# Reading a nanobody interface on an Ada metal-binding domain

The surface this nanobody covers is a short strand, the loops around it and the edges of nearby helices. It belongs to an Ada metal-binding domain-containing protein from Actinomycetes. All structures and binding effects here are computed, and none is measured.

Target sequence: MIPSREVCLRAVASRDARFDGEFFTAVATTGIYCRPSCPALTPRPENTAFYPTAAAAQDAGFRACRRCRPDTVPGSAAWDVRADT

Starting nanobody: EVQLVESGGGLVQPGGSLRLSCAASGSISSITFMAWYRQAPGKGRELVAGIDSGGDINYADSVKGRFTISRDNAKNTLYLQMNSLRPEDTAVYYCAFLKLNYSTNQFKRYWGQGTLVTVSS

Co-folded model of the target and the binder:
Amino acid sequence: MIPSREVCLRAVASRDARFDGEFFTAVATTGIYCRPSCPALTPRPENTAFYPTAAAAQDAGFRACRRCRPDTVPGSAAWDVRADT
Amino acid sequence: EVQLVESGGGLVQPGGSLRLSCAASGSISSITFMAWYRQAPGKGRELVAGIDSGGDINYADSVKGRFTISRDNAKNTLYLQMNSLRPEDTAVYYCAFLKLNYSTNQFKRYWGQGTLVTVSS
């Protein structure tokens, strides 16, 4: 369903926007979940989990990143606003 | 199975101090993150402080310099020393232990029952 852990980690390290909406990155140390392309992400692999949906990340106790707004619908205006540059 | 039991909450005046404890039992050898969360009325739970498996400590900006997280591995106990308490620190404080499941790439999270901290003059 989502890519392997290795692929997810590489996508996050390169901030690969092609994976945005495919999975969500949850970081234990911040309590935040993000898009793969989030510019604020530099987590250690051992502190990082991957969820198939924003809802799954929220159910696991993570809150949405304010910078990348992973709680919005991909393709919506709100999803695109945080990429205004 | 992991069980977490918090203690140390109570009523305290602004500027006061409290020390929270979280006693852990069960299958705790594979825990990757230990943390305190809090939930104010009408709000979601937020991370307050955590220790990862490498010993790195993280604090929410709102508590830096006032709260200190620590652990006693021999007693399997996590602590939160809360100093210079403010009314906005009023919340139910929860201990949480997180285990990363590499098969699912997801955290299994274990919660305590919560302990109420009220900061009021």

Numbering runs sequentially along each chain, without an antibody numbering scheme. At the start, the binder's CDR3 loop lies along the target's Thr48 to Tyr51 strand, while CDR1, CDR2 and the framework meet the loop from Ala28 to Thr30. CDR2 also reaches the target's Arg44 and Asn47.

Substitutions always belong to the binder. Each variant is built from and compared with the reference, the best design so far.

## 1. Y102I

Does the Y102I variant gain or lose affinity for the target?

Prediction: It loses affinity, and the starting design remains the reference.

In CDR3, Tyr102 rests against the target's Arg5, which isoleucine only grazes. A flat aromatic ring probably suits arginine better than a short, branched chain does. A new hydrogen bond from the binder's Asn105 to Arg5 apparently fails to compensate.

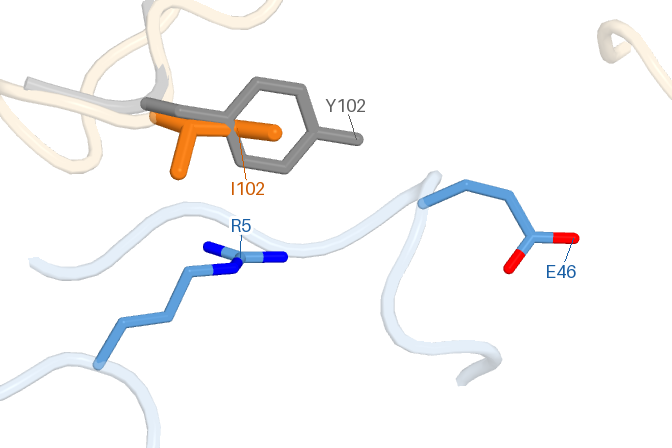
Y102I near the target's Arg5 and Glu46, with the old side chain gray, the new one orange and target residues blue. These views use one predicted model apiece and draw its polar contacts as dashes; only those that persist from model to model count as bonds in the text.

## 2. L100F and R109K

Do L100F and R109K affect how the binder binds?

Prediction: They seem to: binding weakens greatly, and both are discarded.

In the reference CDR3, Leu100 lies against the target's Glu46 and Ala49, and Arg109 hydrogen-bonds to the backbone of the target's Ala60. The variant has no reliable pose. Phenylalanine may fit the leucine site poorly, but the two effects cannot be separated.

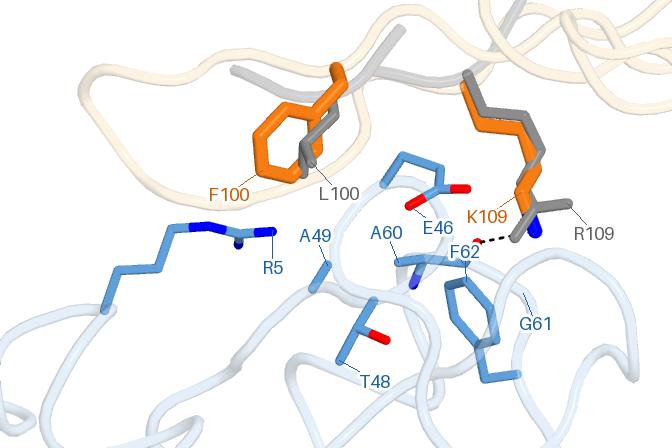
L100F and R109K, with target residues including Glu46, Ala49 and Ala60.

## 3. T32L, S53T, L100I and Y102F

After T32L, S53T, L100I and Y102F, does binding go down?

Prediction: Yes, sharply. The reference stands.

The binder's Thr32 in CDR1 and Ser53 in CDR2 only brush the target near Glu46, whereas Leu100 and Tyr102 make firmer contact. Even isoleucine for leucine moves a branch toward the backbone and changes the shape on offer. Without a dependable pose, no single substitution can be blamed.

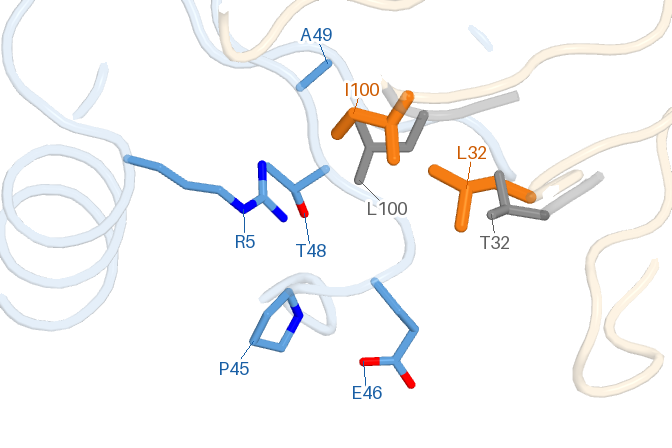
L100I and T32L, with target residues including Glu46, Thr48 and Ala49.

## 4. F33L and N105S

Do F33L and N105S leave binding intact?

Prediction: Yes, and they improve it. This variant becomes the reference.

Leu33 in CDR1 covers the target's Ala28 and Thr29, as phenylalanine does. Ser105 preserves asparagine's packing on the target's Arg5 and Phe50 and its backbone hydrogen bond with Phe50. The binder's Asp52 and Phe107 stop packing against the target's Asn47. Smaller side chains may settle more easily, though the contacts do not explain the gain.

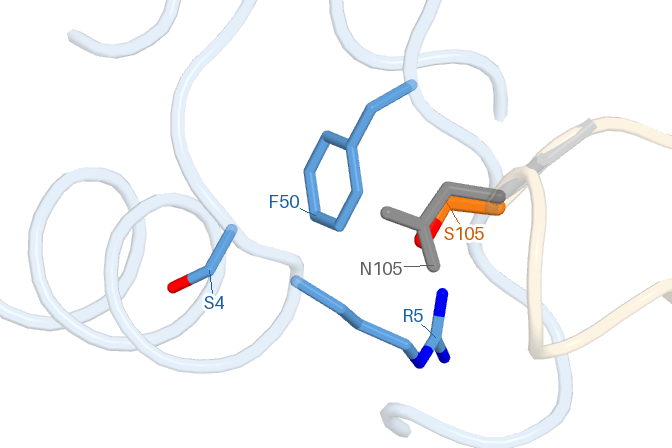
N105S beside the target's Ser4, Arg5 and Phe50.

## 5. D56Q, N58S, L100I and S105G

With D56Q, N58S, L100I and S105G, is binding tightened or loosened?

Prediction: Much loosened, by the look of it. None is kept.

In CDR2, neutral Gln56 gives up aspartate's salt bridge to the target's Arg44, and Ser58 largely loses asparagine's contact with the target's Thr29. Ile100 only skims the target's Ala49. Gly105 keeps the backbone bond to the target's Phe50 but loses serine's packing. These losses plausibly add up.

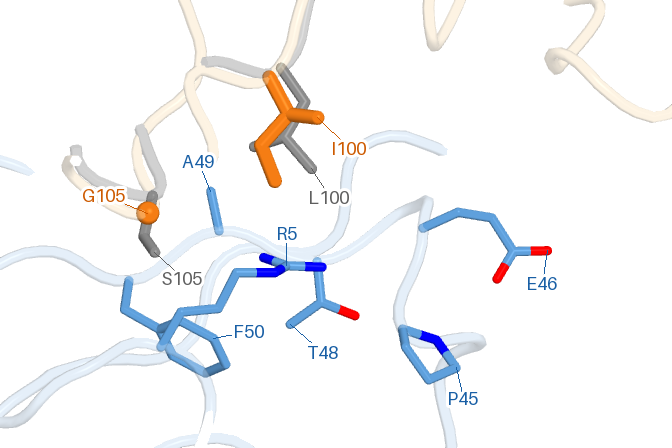
S105G and L100I, with target residues including Arg5, Ala49 and Phe50.

## 6. M34E, D56E, I57T and N58H

Does the variant with M34E, D56E, I57T and N58H hold the target as well as before?

Prediction: Yes, and even better. All four enter the reference.

Binder positions 34 and 57 make no lasting target contact, before or after. Glu56 loses the salt bridge to the target's Arg44, while His58 takes over asparagine's packing on the target's Thr29. The binder's Asp52 lets go of the target's Thr29 and Asn47, and its Arg109 gains packing on the target's Ala60. The salt bridge looks dispensable, but the source of the gain is unresolved.

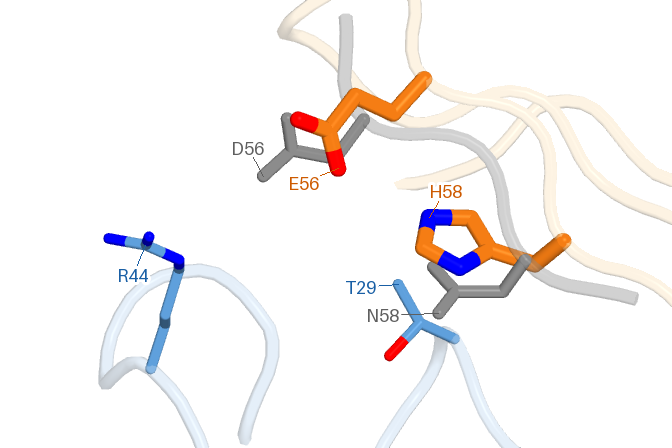
N58H and D56E with the target's Thr29 and Arg44.

## 7. D52S and L100G

Does the variant with D52S and L100G gain or lose affinity?

Prediction: It loses a great deal, so the reference is unchanged.

The binder's Asp52 by now only grazes the target's Thr29, while Leu100 still lies against the target's Glu46 and Ala49. Glycine removes that hydrophobic side chain and makes CDR3 more flexible. It is the likelier reason that no convincing pose emerges, though it is not tested alone.

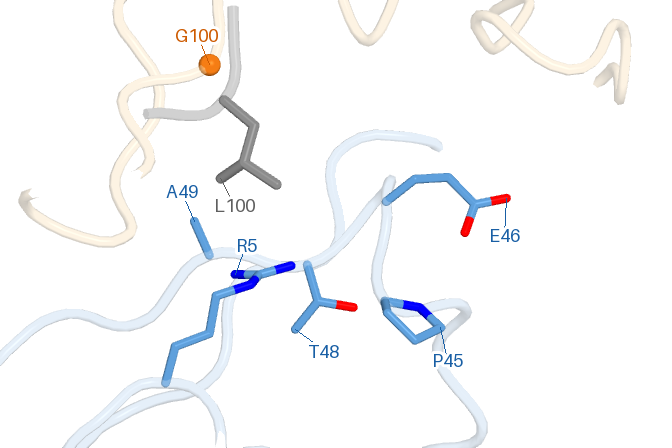
L100G, with target residues including Glu46, Thr48 and Ala49.

## 8. R109G

Does R109G affect how the binder binds?

Prediction: It seems to: binding improves, and Gly109 joins the reference.

Here the binder's Arg109 packs against the target's Ala60 and hydrogen-bonds to the backbone of its Asp59. Glycine makes no lasting contact, but the binder's framework Arg45 now bonds to that same backbone. Removing one long, positive side chain may make room for another that is better placed.

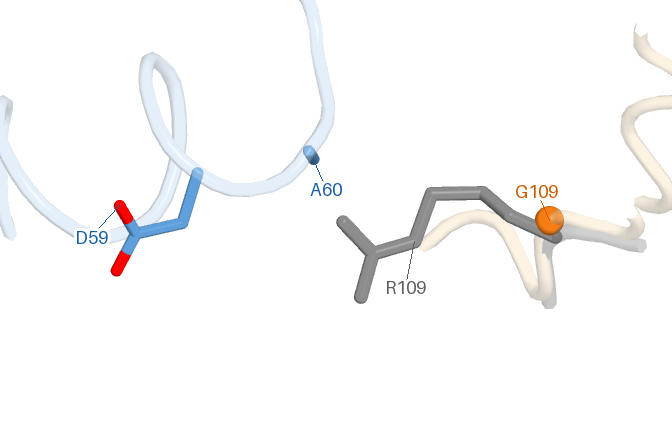
R109G near the target's Asp59 and Ala60.

## 9. H58D and S105G

After H58D and S105G, does binding go down?

Prediction: Yes, steeply. Both are dropped.

Asp58 only brushes the target's Thr29, where histidine packs, and Gly105 again retains the backbone bond to the target's Phe50 without packing on it. The binder's Arg45 also loses its bond to the target's Asp59. A salt bridge from the binder's Asp52 to the target's Arg44 appears, but seems a poor exchange.

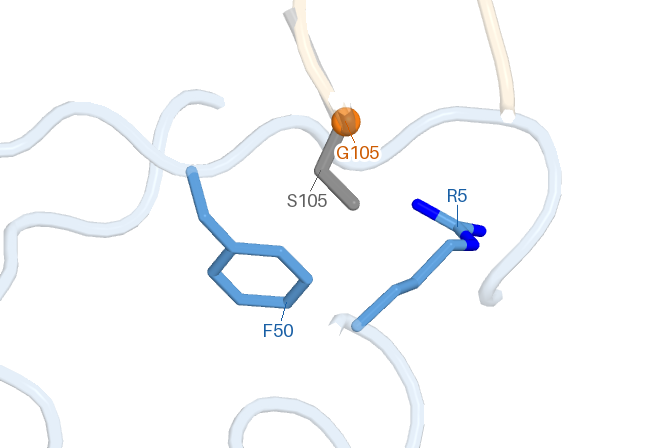
S105G beside the target's Arg5 and Phe50.

## 10. S105A

Does S105A leave binding intact?

Prediction: Yes, essentially untouched. The reference keeps serine.

Ala105 preserves both the backbone bond and the packing with the target's Phe50, and also contacts its Arg5. The serine hydroxyl therefore seems unnecessary, and a methyl group appears to be enough.

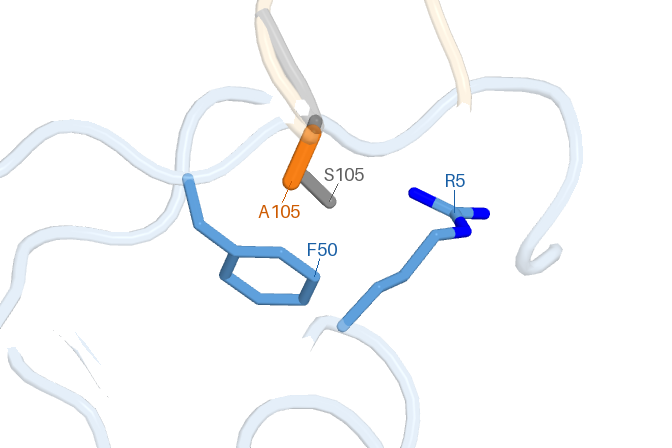
S105A beside the target's Arg5 and Phe50.

## 11. H58N and Q106G

With H58N and Q106G, is binding tightened or loosened?

Prediction: Greatly loosened, it appears. Neither is adopted.

Asn58 restores the starting residue and still packs on the target's Thr29. Gly106, however, loses glutamine's packing against the target's Tyr51 and adds flexibility where CDR3 follows the strand. That makes Q106G the stronger suspect, without isolating it.

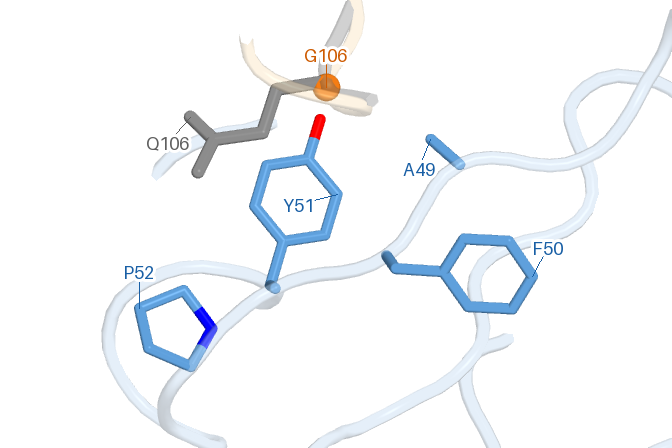
Q106G near the target's Ala49, Phe50, Tyr51 and Pro52.

## 12. F107R

Does the F107R variant hold the target as well as before?

Prediction: No, far less well. Phenylalanine stays.

The binder's Phe107 nestles among the target's Ala28, Thr48, Ala49 and Phe62, while its backbone hydrogen-bonds to Tyr51. With arginine, no reliable pose is found. Placing a charge in this largely nonpolar hollow is probably costly, as is losing the ring.

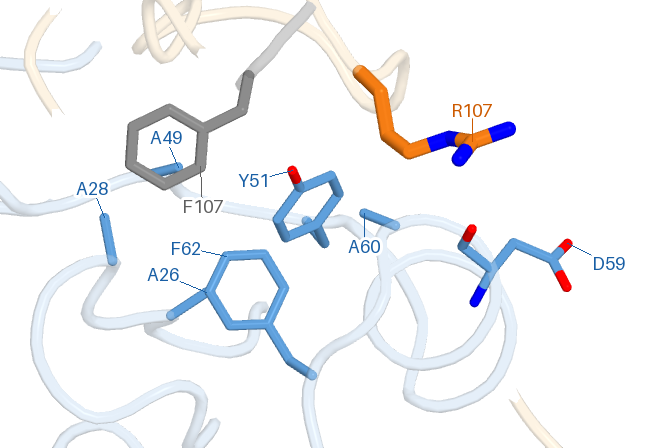
F107R, with target residues including Ala28, Ala49, Tyr51 and Phe62.

## 13. L100R and F107L

Does the variant with L100R and F107L gain or lose affinity?

Prediction: It loses heavily, and both are set aside.

Arg100 scarcely reaches the target's Glu46, despite their opposite charges. Leu107 keeps the backbone bond to the target's Tyr51 and the packing on Ala49, but no longer packs on Ala28, Thr48 or Phe62. The binder's Tyr102 also leaves the target's Arg5. Leucine seems too small for the hollow, although Arg100 may share the blame.

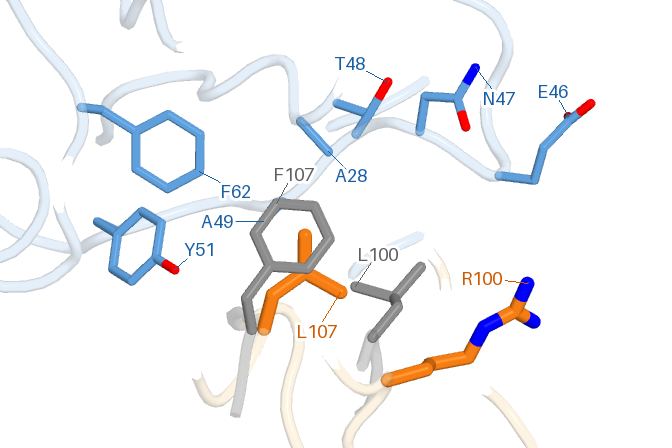
F107L and L100R, with target residues including Ala28, Glu46, Ala49 and Phe62.

## 14. L33N and S105R

Do L33N and S105R affect how the binder binds?

Prediction: They seem to: binding weakens severely. The reference stands.

Asn33 trades leucine's packing on the target's Thr29 for a hydrogen bond to its Asn47. Arg105 keeps its hold on the target's Phe50 and extends along Ile2 to Arg5, adding packing and hydrogen bonds to the backbone. The extra contacts do not explain the result. Burying polar groups, or bringing a positive charge near Arg5, may outweigh them.

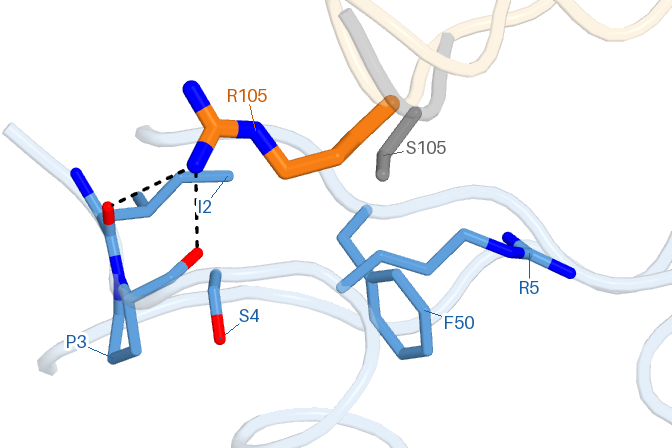
S105R with the target's Ile2, Pro3, Ser4, Arg5 and Phe50.

## 15. H58Y

After H58Y, does binding go down?

Prediction: No, it stays about level, and histidine is retained.

Tyr58 rests on the target's Thr29 just as His58 does. Either ring seems able to cover this threonine, and the larger one brings no evident advantage.

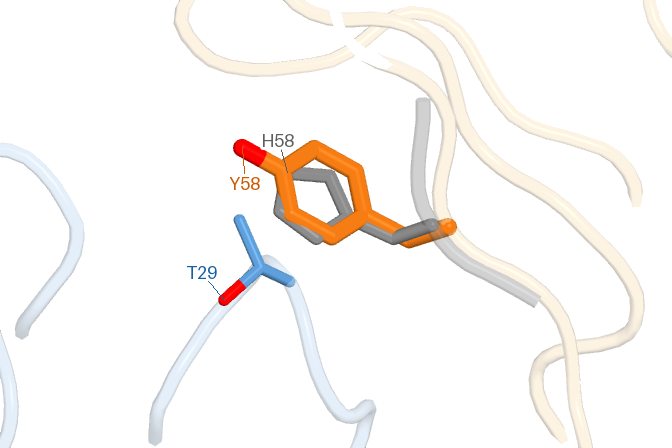
H58Y beside the target's Thr29.

## 16. F107S

Does F107S leave binding intact?

Prediction: No, it badly impairs binding and is discarded.

Serine is too small to span the target's Ala28, Thr48, Ala49 and Phe62, and the variant has no trustworthy pose. Since serine is uncharged, this suggests that losing the large nonpolar ring is damaging in itself.

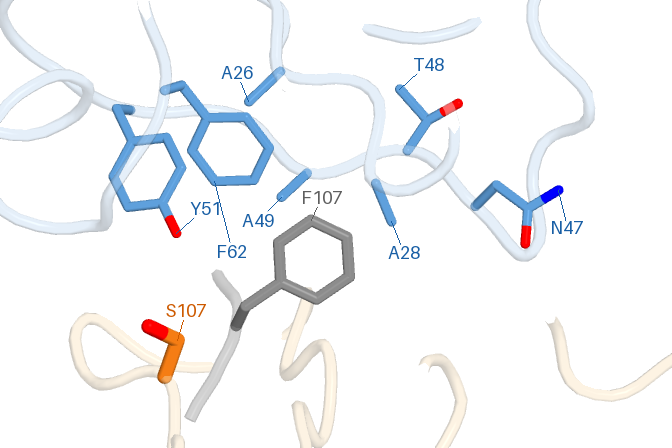
F107S laid onto the reference pose, with target residues including Ala28, Thr48, Ala49 and Phe62.

## 17. L100H

With L100H, is binding tightened or loosened?

Prediction: Loosened, by the look of it. Leucine stays.

His100 replaces leucine's packing on the target's Glu46 and Ala49 with hydrogen bonds to Arg5 and the backbones of Glu46 and Thr48. Such groups can already bond to water, so the new bonds may not repay the lost hydrophobic fit.

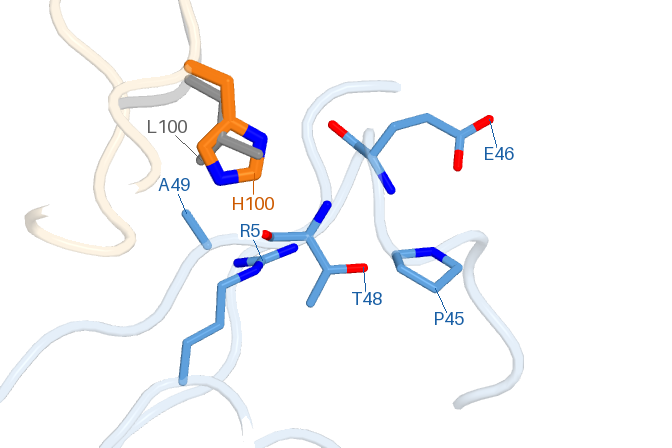
L100H, with target residues including Arg5, Glu46, Thr48 and Ala49.

## 18. T104I

Does the T104I variant hold the target as well as before?

Prediction: Yes, about as well. The reference keeps threonine.

Both side chains at this CDR3 position merely graze the target's Phe50, although the binder's Ser105 gains contact with the target's Arg5. Extra hydrophobicity probably offers little where there is so little to bury.

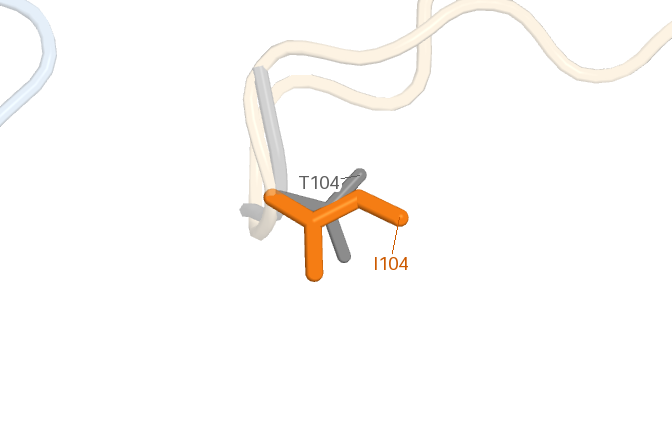
T104I, with no target residue close enough to be drawn.

## The resulting design

The best design is variant 8, carrying F33L, M34E, D56E, I57T, N58H, N105S and R109G. It is predicted to bind far better than the start, with a confidently modelled interface.

Final nanobody: EVQLVESGGGLVQPGGSLRLSCAASGSISSITLEAWYRQAPGKGRELVAGIDSGGETHYADSVKGRFTISRDNAKNTLYLQMNSLRPEDTAVYYCAFLKLNYSTSQFKGYWGQGTLVTVSS

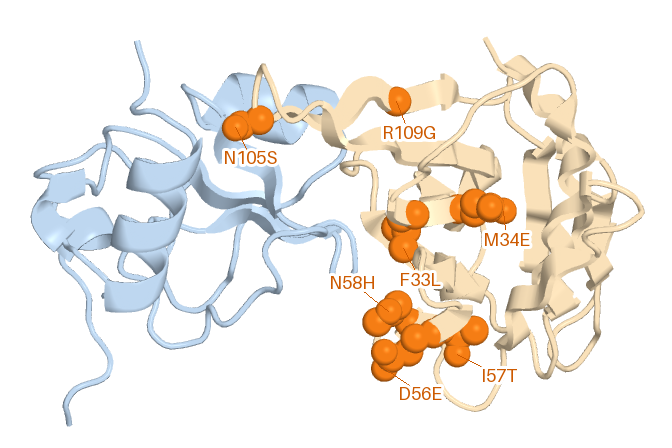
The final complex, with the target pale blue, the binder pale orange and side chains that differ from the start as orange spheres.

## What this target wants

The predictions favor a CDR3 that follows the target's strand, with backbone hydrogen bonds from binder positions 105 and 107 to Phe50 and Tyr51. The clearest side-chain preferences are Phe107 in the hollow by the target's Ala28, Ala49 and Phe62, Leu100 against its Glu46 and Ala49, and Tyr102 against its Arg5. Serine or alanine suits position 105, and Gln106 is worth keeping against the target's Tyr51.

Over the target's Thr29, the favored designs place leucine at binder position 33 and histidine or tyrosine at 58. Gly109 is preferred to arginine, with the binder's Arg45 reaching the target's Asp59. Elsewhere in the framework, Tyr37 and Leu47 pack on the target's Gly61 and Thr30 respectively, and the binder's Glu46 pairs with the target's Arg63, though none is varied here.

The predictions argue against small or charged residues at 107 and against trading Leu100's packing for polar contacts. Glycine at 105 or 106 and arginine at 105 are also suspect, though seen only in combinations. On this surface, well-fitted nonpolar contact is expected to count for more than added hydrogen bonds or a salt bridge to the target's Arg44.